User: The target is MJ0582, an uncharacterized protein from Methanocaldococcus jannaschii, and the binder is a nanobody. Where does it sit?

Target sequence: MKVAIIACQKMVEMGCPGKEACVSCFKAINEKSGAFERYKDVELVAFTTCGGCPGRRFPMRVKLLKTAAGAEAIHIANCTFLQPECPYINFDEICKKLMEELEIPIVFGTHTLVKKGEVVCTCGDNKE

Starting nanobody: EVKLVESGGGLVQPGGSLRLSCAASGFSFRLYLMGWYRQTPGKQRDLVADIHFDGDTNYGDSVKGRFTISRDNTKNTVYLQMNSLKPEDTAVYYCAADRFRRGSDDYWGQGTQVTVSS

Predicted complex (target, then binder):
């Protein structure tokens, strides 16, 4: 499975909390863990960000992960769902439309799956 | 409009078999994780089996080796083959789609009754 990751630009600039770098997404890919554990195989073909607030480039960046990078599935990184959640992008609505348009899965989460109503942790070494 | 329609439930003797089907429409079926859940009165819905869009399968401990989940993306249908049925398998069985997506709702069927009794 060729997988691409898209993350919150602000959080990428600060790095995963306590890490000063993007760690958790790459660990999850390399270990085939978290949201990637169900794949037979996983290959990371792209890592990108929303493009910055207010996220006007997010839909185009998602499309380019398929068309330019050949992604067969796209994962929205856990850092995009921190509390407070991104106030600009309606991920539920936009990703539903993009998934149906692109005909590839768009999954919420990388090092963990993100479910409705759950508290999201992006620490990489904690599940909170 | 999204629809999940279960069929194949009924009354069966202990040791018998049933095959449940769930016909899906109104969404891109092949892109979704599909699953079967069951519920007895007064209890929570329990995972029976699910099948990932990459084809990986997962089973509840009580049904491993007896039940088999499969999907046909050309027919937009997910199946549950239930063998060696026991009275404790008696429940309403629900088809569901994409529980792991954070969207506003998971998609659920209306349920089909399975009764295992002498």
């Amino acid at each position: 499975m060729k997988v691409a990751i898209i993350a919150c630009q602000k959080m990428v600039e600060m790095g995963c909390p306590g890490k000063e770098a993007c760690v958790s997404c790459f660990k999850a890919i390399n270990e085939k863990s978290g949201a990637f554990e169900r794949y037979k195989d996983v290959e990371l073909v792209a890592f990108t960000t929303c493009g910055g607030c207010p996220g006007r480039r997010f839909p185009m960046r998602v499309k380019l992960l398929k068309t330019a990078a050949g992604a067969e599935a796209i994962h929205i990184a856990n850092c995009t769902f921190l509390q407070p959640e991104c106030p600009y992008i309606n991920f539920d609505e936009i990703c539903k439309k993009l998934m149906e348009e692109l005909e590839i899965p768009i999954v919420f989460g990388t090092h963990t799956l993100v479910k409705k109503g759950e508290v999201v942790c992006t620490c990489g070494d904690n599940k909170e | 409009e999204v629809k999940l329609v279960e069929s194949g439930g009924g009354l069966v003797q202990p040791g018998g078999s049933l095959r449940l089907s769930c016909a899906a429409s109104g969404f891109s079926f092949r892109l979704y994780l599909m699953g079967w859940y069951r519920q007895t009165p007064g209890k929570q819905r329990d995972l029976v089996a699910d099948i990932h869009f990459d084809g990986d399968t997962n089973y509840g401990d009580s049904v491993k080796g007896r039940f088999t989940i499969s999907r046909d993306n050309t027919k937009n249908t997910v199946y549950l083959q239930m063998n060696s049925l026991k009275p404790e398998d008696t429940a309403v069985y629900y088809c569901a789609a994409d529980r792991f997506r954070r969207g506003s709702d998971d998609y659920w069927g209306q349920g089909t009754q399975v009764t295992v009794s002498s």

Reply: Numbering sequentially along each chain, the binder's CDR1 loop meets target M99, E103 and P105, CDR2 covers target R38, Y39 and V107, and CDR3 reaches target F108 and L113. All structures and changes in binding here are computed rather than measured.

User: Is binding preserved, improved, or reduced following the binder swap F53L?

Reply: Greatly reduced, by prediction. In CDR2, F53 rests against target Y39, P105 and V107, and with leucine the nanobody has no reliable placement. The smaller side chain may fill that hydrophobic patch too poorly in this setting. The starting design remains the running best.

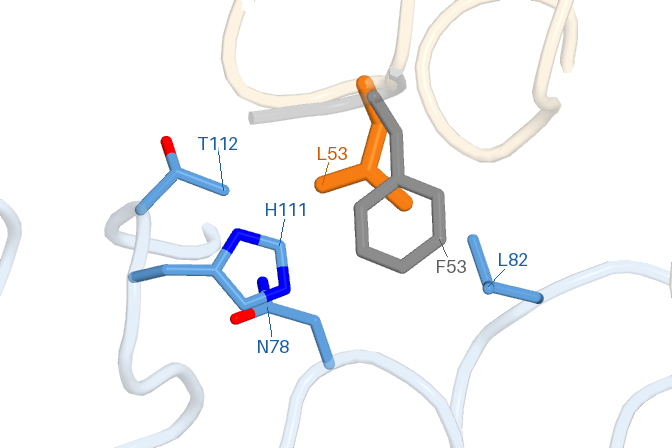
F53L is shown with target N78, L82, H111 and T112, the old binder overlaid on the new pose, with the old side chain gray, the new orange and target residues blue. Each close-up shows one of several predicted models, with close polar atoms joined by dashes; only those that persist from model to model count as bonds in the text.

User: Before I put F53L/N58Y/F100R/R101Y on the order sheet, does it hurt binding?

Reply: Yes, predicted binding suffers badly. Besides replacing F53, this design removes the binder's F100 ring from target L113 and changes two residues that only graze the target. No convincing complex emerges. F53L could account for that alone, so the other swaps can't be judged, and none is kept.

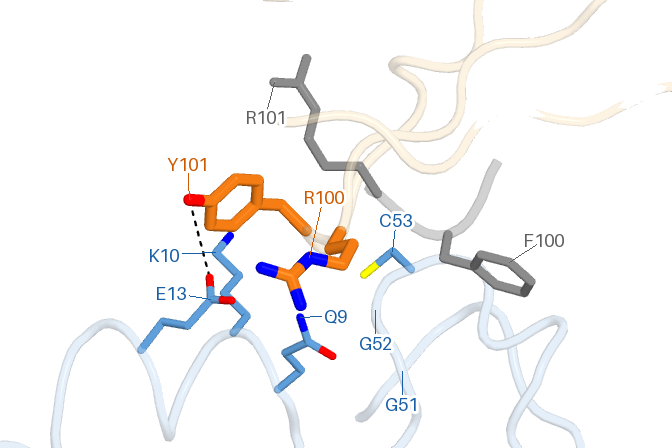
F100R and R101Y are overlaid on the old binder, with target Q9, K10, E13 and C53.

User: Tag F53L/D56S/F100P/R101Y as better, worse or tie.

Reply: Worse, by a large predicted margin. D56S removes the binder charge that pairs with target R38, while the rings at binder positions 53 and 100 both go. The placement is too uncertain to read new contacts from, and the start stays the running best.

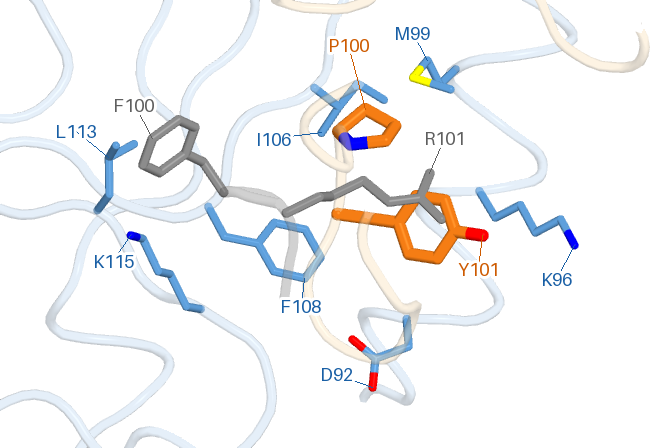
R101Y and F100P appear with target D92, K96, M99, F108 and L113.

User: Does R101Y alone preserve, improve, or reduce binding?

Reply: It is predicted to preserve it. Binder R101 only brushes target F108 and V114, whereas the tyrosine lies against target V107. The nanobody shifts, its H52 gaining a hydrogen bond to target R38 and its F53 leaving target V107. Gains and losses may cancel, and the swap isn't kept.

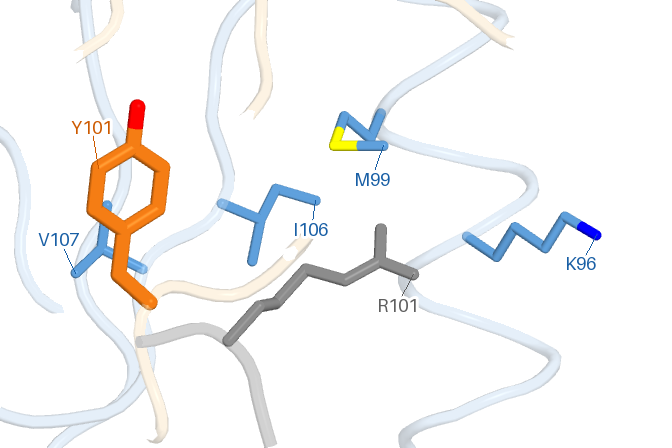
R101Y is shown with target K96, M99, I106 and V107.

User: Would ordering Y32R/H52D/D56E/F100D cost me binding?

Reply: Yes, a great deal in the prediction. Binder Y32 touches target M99, binder H52 meets target R38 and Y39, and binder F100 covers target L113. Turning those rings into charged groups plausibly spoils their packing, though D56E also alters a salt bridge partner. No dependable pose remains, and the design is dropped.

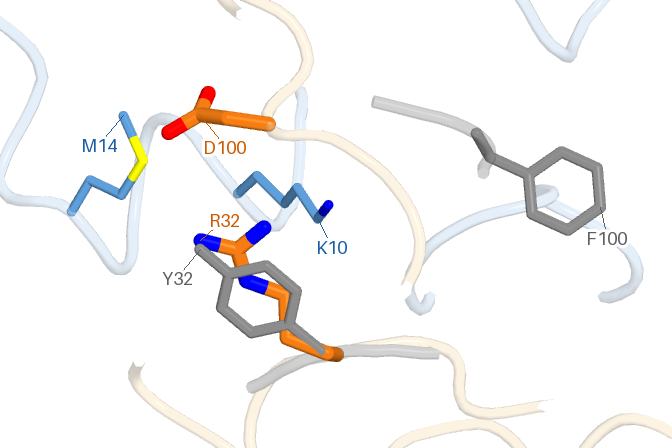
F100D and Y32R are overlaid on the old binder, with target K10 and M14.

User: Better, worse or tie for D56G/N58Y/F100R/R101Y?

Reply: Better, as modelled. Binder G56 gives up the salt bridge to target R38, but Y58 now lies against that arginine, a good partner for an aromatic ring. In CDR3, R100 keeps contact with target L113, adds target V107 and forms a backbone-to-backbone hydrogen bond with target F108. Binder Y101 meets target D92 and F108. No single swap can take the credit, and together they become the running best.

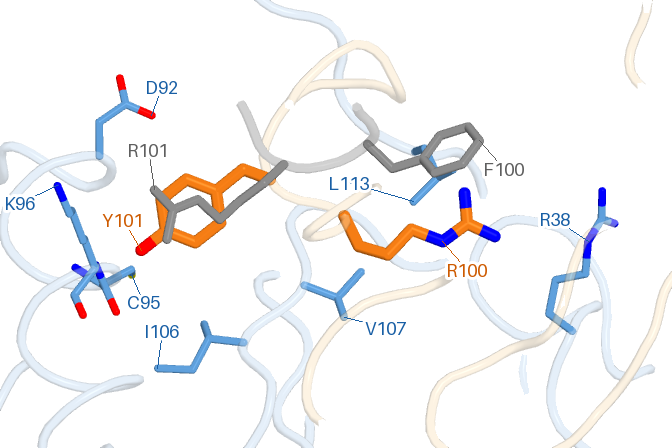
R101Y and F100R appear with target R38, D92, K96, V107 and L113.

User: Is binding preserved, improved, or reduced following D54M/R99S/R100A/G103Y?

Reply: Reduced, by prediction. Binder M54 loses the aspartate's hydrogen bond to the backbone of target K40, and A100 no longer reaches target V107 or L113. The salt bridge from binder R30 to target E103 also goes. Binder S99 removes a like charge near target K96, and Y103 gains contact with target V114, K115 and K116, apparently without compensating. The running best stands.

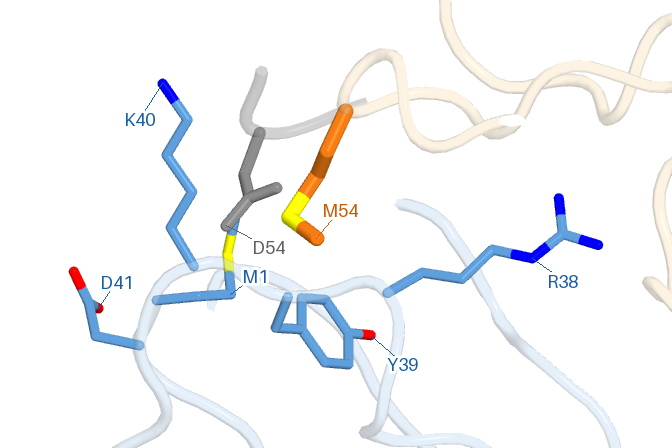
D54M is shown with target M1, R38, Y39, K40 and D41.

User: Before I order L33P/F53L/D98S/D105P, does it hurt binding?

Reply: No, it is predicted to help, and it becomes the running best. Binder L53 keeps only target Y39 and P105, while the other new residues make no lasting contact. The nanobody shifts so that its R99 takes over from its R100 in bonding to the backbone of target F108, and gains a salt bridge to target D92. The prolines may reshape the loops, which could explain why leucine is tolerated here.

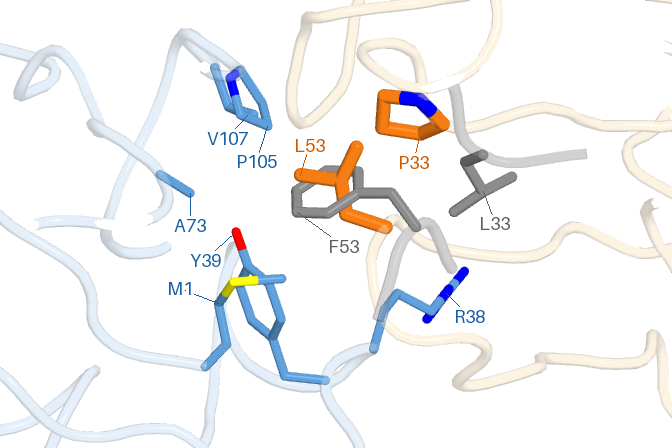
F53L and L33P appear with target M1, R38, Y39, A73, P105 and V107.

User: Tag F29V: better, worse or tie.

Reply: Better, in the prediction. Neither side chain at this CDR1 position steadily touches the target. Binder D54 regains contact with target M1, but the contacts don't really explain the gain. F29V joins the running best.

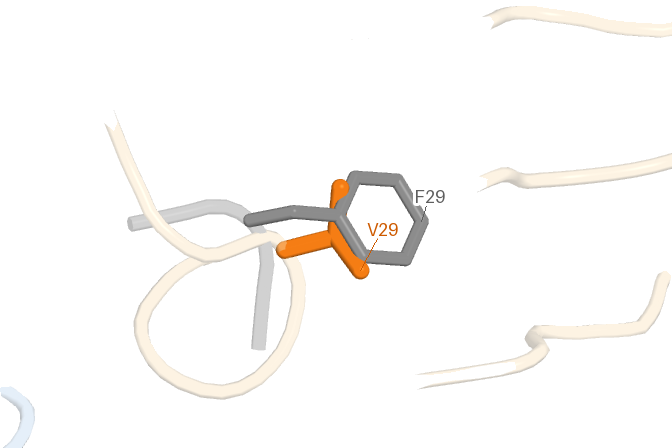
F29V is shown with no target residue close enough to draw.

User: Does P33Y/G56T/R100Y/S104P preserve, improve, or reduce binding?

Reply: Predicted binding is preserved. Binder Y33 reaches target V107, T56 hydrogen bonds with target R38, and P104 stays out of steady contact. Binder Y100 trades the salt bridge with target D92 for packing against target F81, while binder L31 loses target E103. The exchanges seem to balance, so the running best is unchanged.

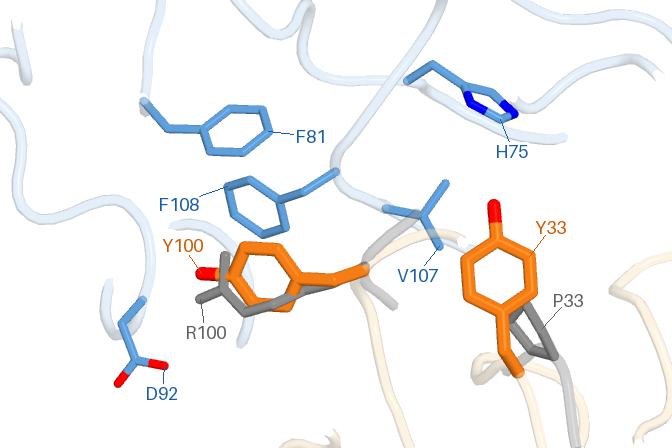
R100Y and P33Y appear with target H75, F81, D92, V107 and F108.

User: If R99N goes on the order sheet, does binding suffer?

Reply: No, it is expected to be essentially neutral. Binder N99 loses the salt bridge to target D92 but avoids the like charge of target K96. It keeps the backbone bond with target F108 and adds a hydrogen bond to the backbone of target I106. The main chain may matter more than the charge here. The running best keeps R99.

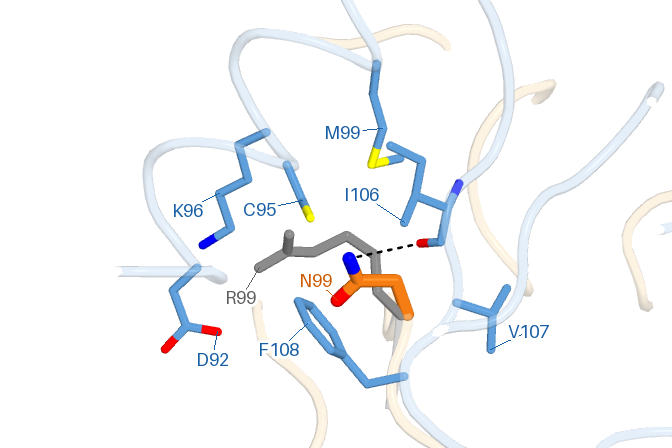
R99N is shown with target D92, K96, M99, I106 and F108.

User: Which tag fits D50E: better, worse or tie?

Reply: Worse, as computed. Binder D50 both nestles against target R38 and forms a salt bridge with it, while glutamate keeps only the bridge. Binder P33 gains contact with target V107, but the longer acid probably fits less snugly beside the arginine. D50 stays.

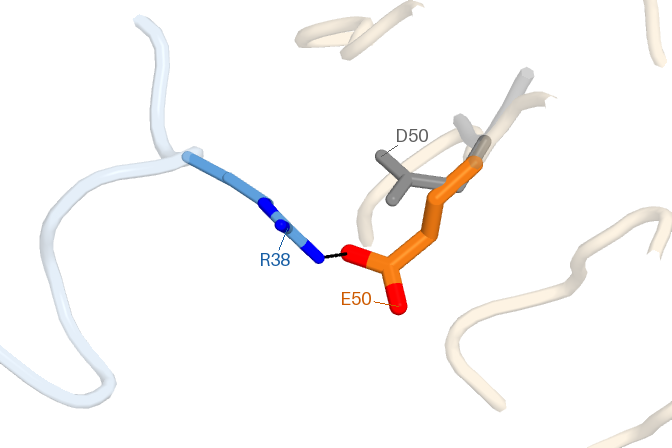
D50E is shown with target R38.

User: Is binding preserved, improved, or reduced following L31I/L53I/G55Q/Y101L?

Reply: Sharply reduced, by prediction. In the running best, L31 sits among target M99, E103, I104 and P105, L53 meets target Y39 and P105, and Y101 touches target G34, A35 and T112. The new design finds no trustworthy pose and is set aside. Shape may matter beyond hydrophobicity, though losing the flexible binder G55 could also contribute.

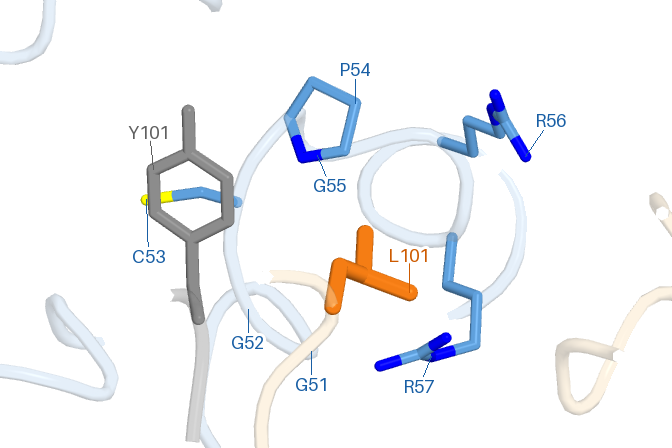
Y101L is overlaid on the old binder, with target G51 through R57.

User: Before I order P33Y/H52N/G56S/R100P, does it hurt binding?

Reply: Yes, modelled binding falls steeply. Binder N52 and S56 hydrogen bond to the backbone of target R38, and Y33 only skims target V107 and L113. Binder P100 meets target M99, V107 and F108 but loses the salt bridge to target D92. The nanobody shifts, breaking its R30 salt bridge to target E103 and its L53 contact with target Y39. Those losses may outweigh the new bonds, and nothing carries forward.

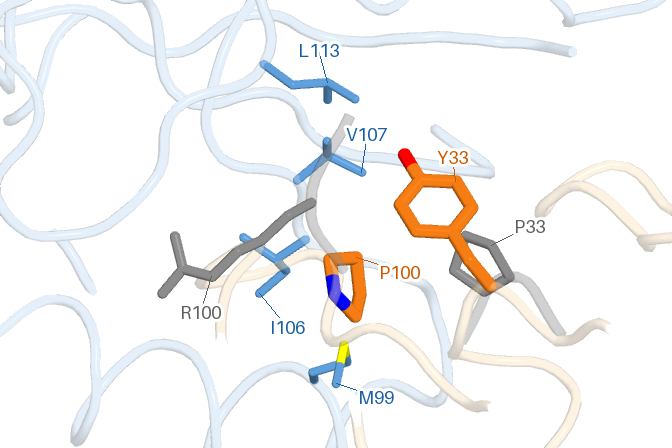
R100P and P33Y are overlaid on the old binder, with target M99, I106, V107 and L113.

User: Tag R30S/L31A/R100F/Y101R as better, worse or tie.

Reply: Far worse, by prediction. The swaps remove the binder arginines that pair with target E103 and D92, shorten the leucine beside target P105, and replace the ring near target G34 and A35. With both CDR1 and CDR3 changed and no credible pose, the cause can't be narrowed down. The running best holds.

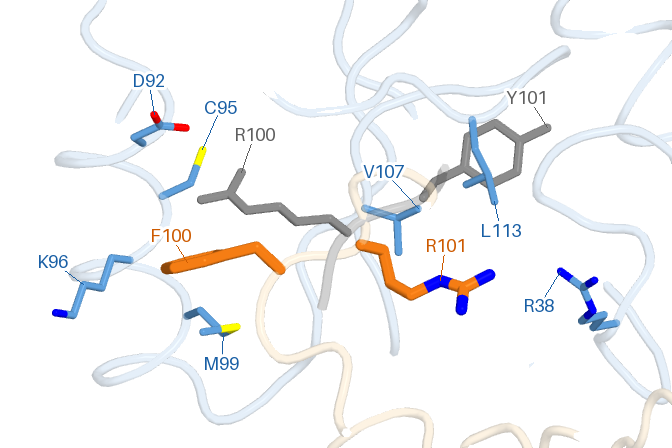
Y101R and R100F are overlaid on the old binder, with target R38, D92, K96, M99 and V107.

User: Does L53F/G56D/Y58N/Y101R preserve, improve, or reduce binding?

Reply: It greatly reduces predicted binding. The design replaces binder L53 beside target Y39, binder Y58 on target R38 and binder Y101 by target A35, and no clear placement results. Every swap restores a starting residue, which suggests that their fit depends on the surrounding loops. None is kept.

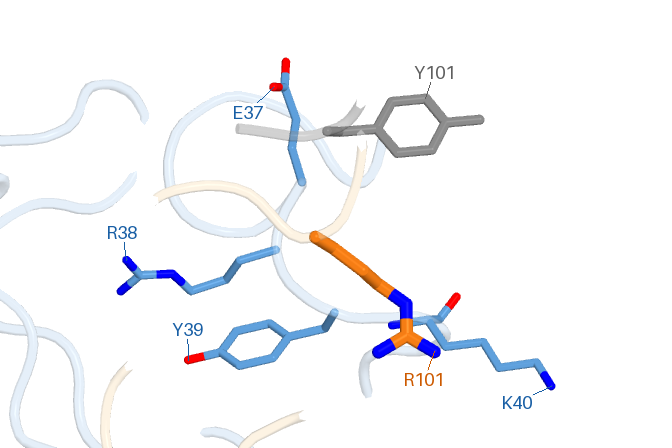
Y101R is overlaid on the old binder, with target E37, R38, Y39 and K40.

User: Which design is best overall?

Reply: The one carrying F29V/L33P/F53L/D56G/N58Y/D98S/F100R/R101Y/D105P. It is predicted to bind far better than the start, with moderate confidence in its interface.

Final sequence: EVKLVESGGGLVQPGGSLRLSCAASGFSVRLYPMGWYRQTPGKQRDLVADIHLDGGTYYGDSVKGRFTISRDNTKNTVYLQMNSLKPEDTAVYYCAASRRYRGSPDYWGQGTQVTVSS

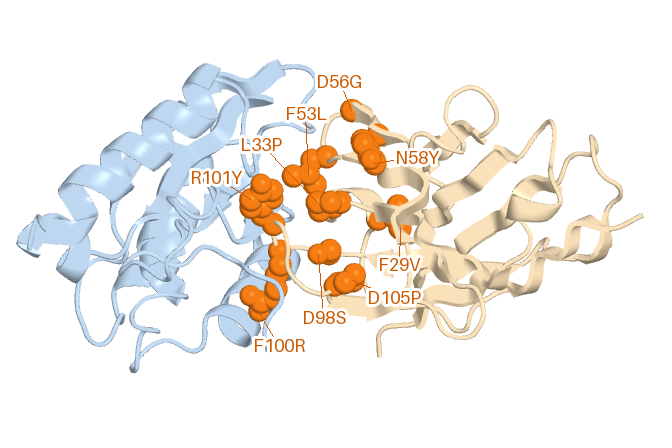
The final complex is shown with the target pale blue, the binder pale orange and side chains that differ from the start as orange spheres.

User: What does this target want from a binder?

Reply: The predictions favor surrounding target R38 with a short acid at binder position 50, where aspartate beats glutamate, and rings at 52 and 58. Nearby, binder D54 hydrogen bonds to the backbone of target K40 and D41, and a hydrophobic residue at 53 covers target Y39 and P105, its preferred size apparently depending on the loops.

In CDR1, they favor binder R30 opposite target E103, with binder L31 and Y32 on the patch around target M99. In CDR3, they favor backbone bonds from binder positions 99 and 101 to target F108, with tyrosine at 101. Binder R99 and R100 pair with target D92, although each is replaced in a design that ties.

They argue against lengthening binder D50, charging several packing rings at once, or changing binder L31 and Y101 together. Most of this evidence comes from combined swaps, so it supports sets of residues more firmly than any single one.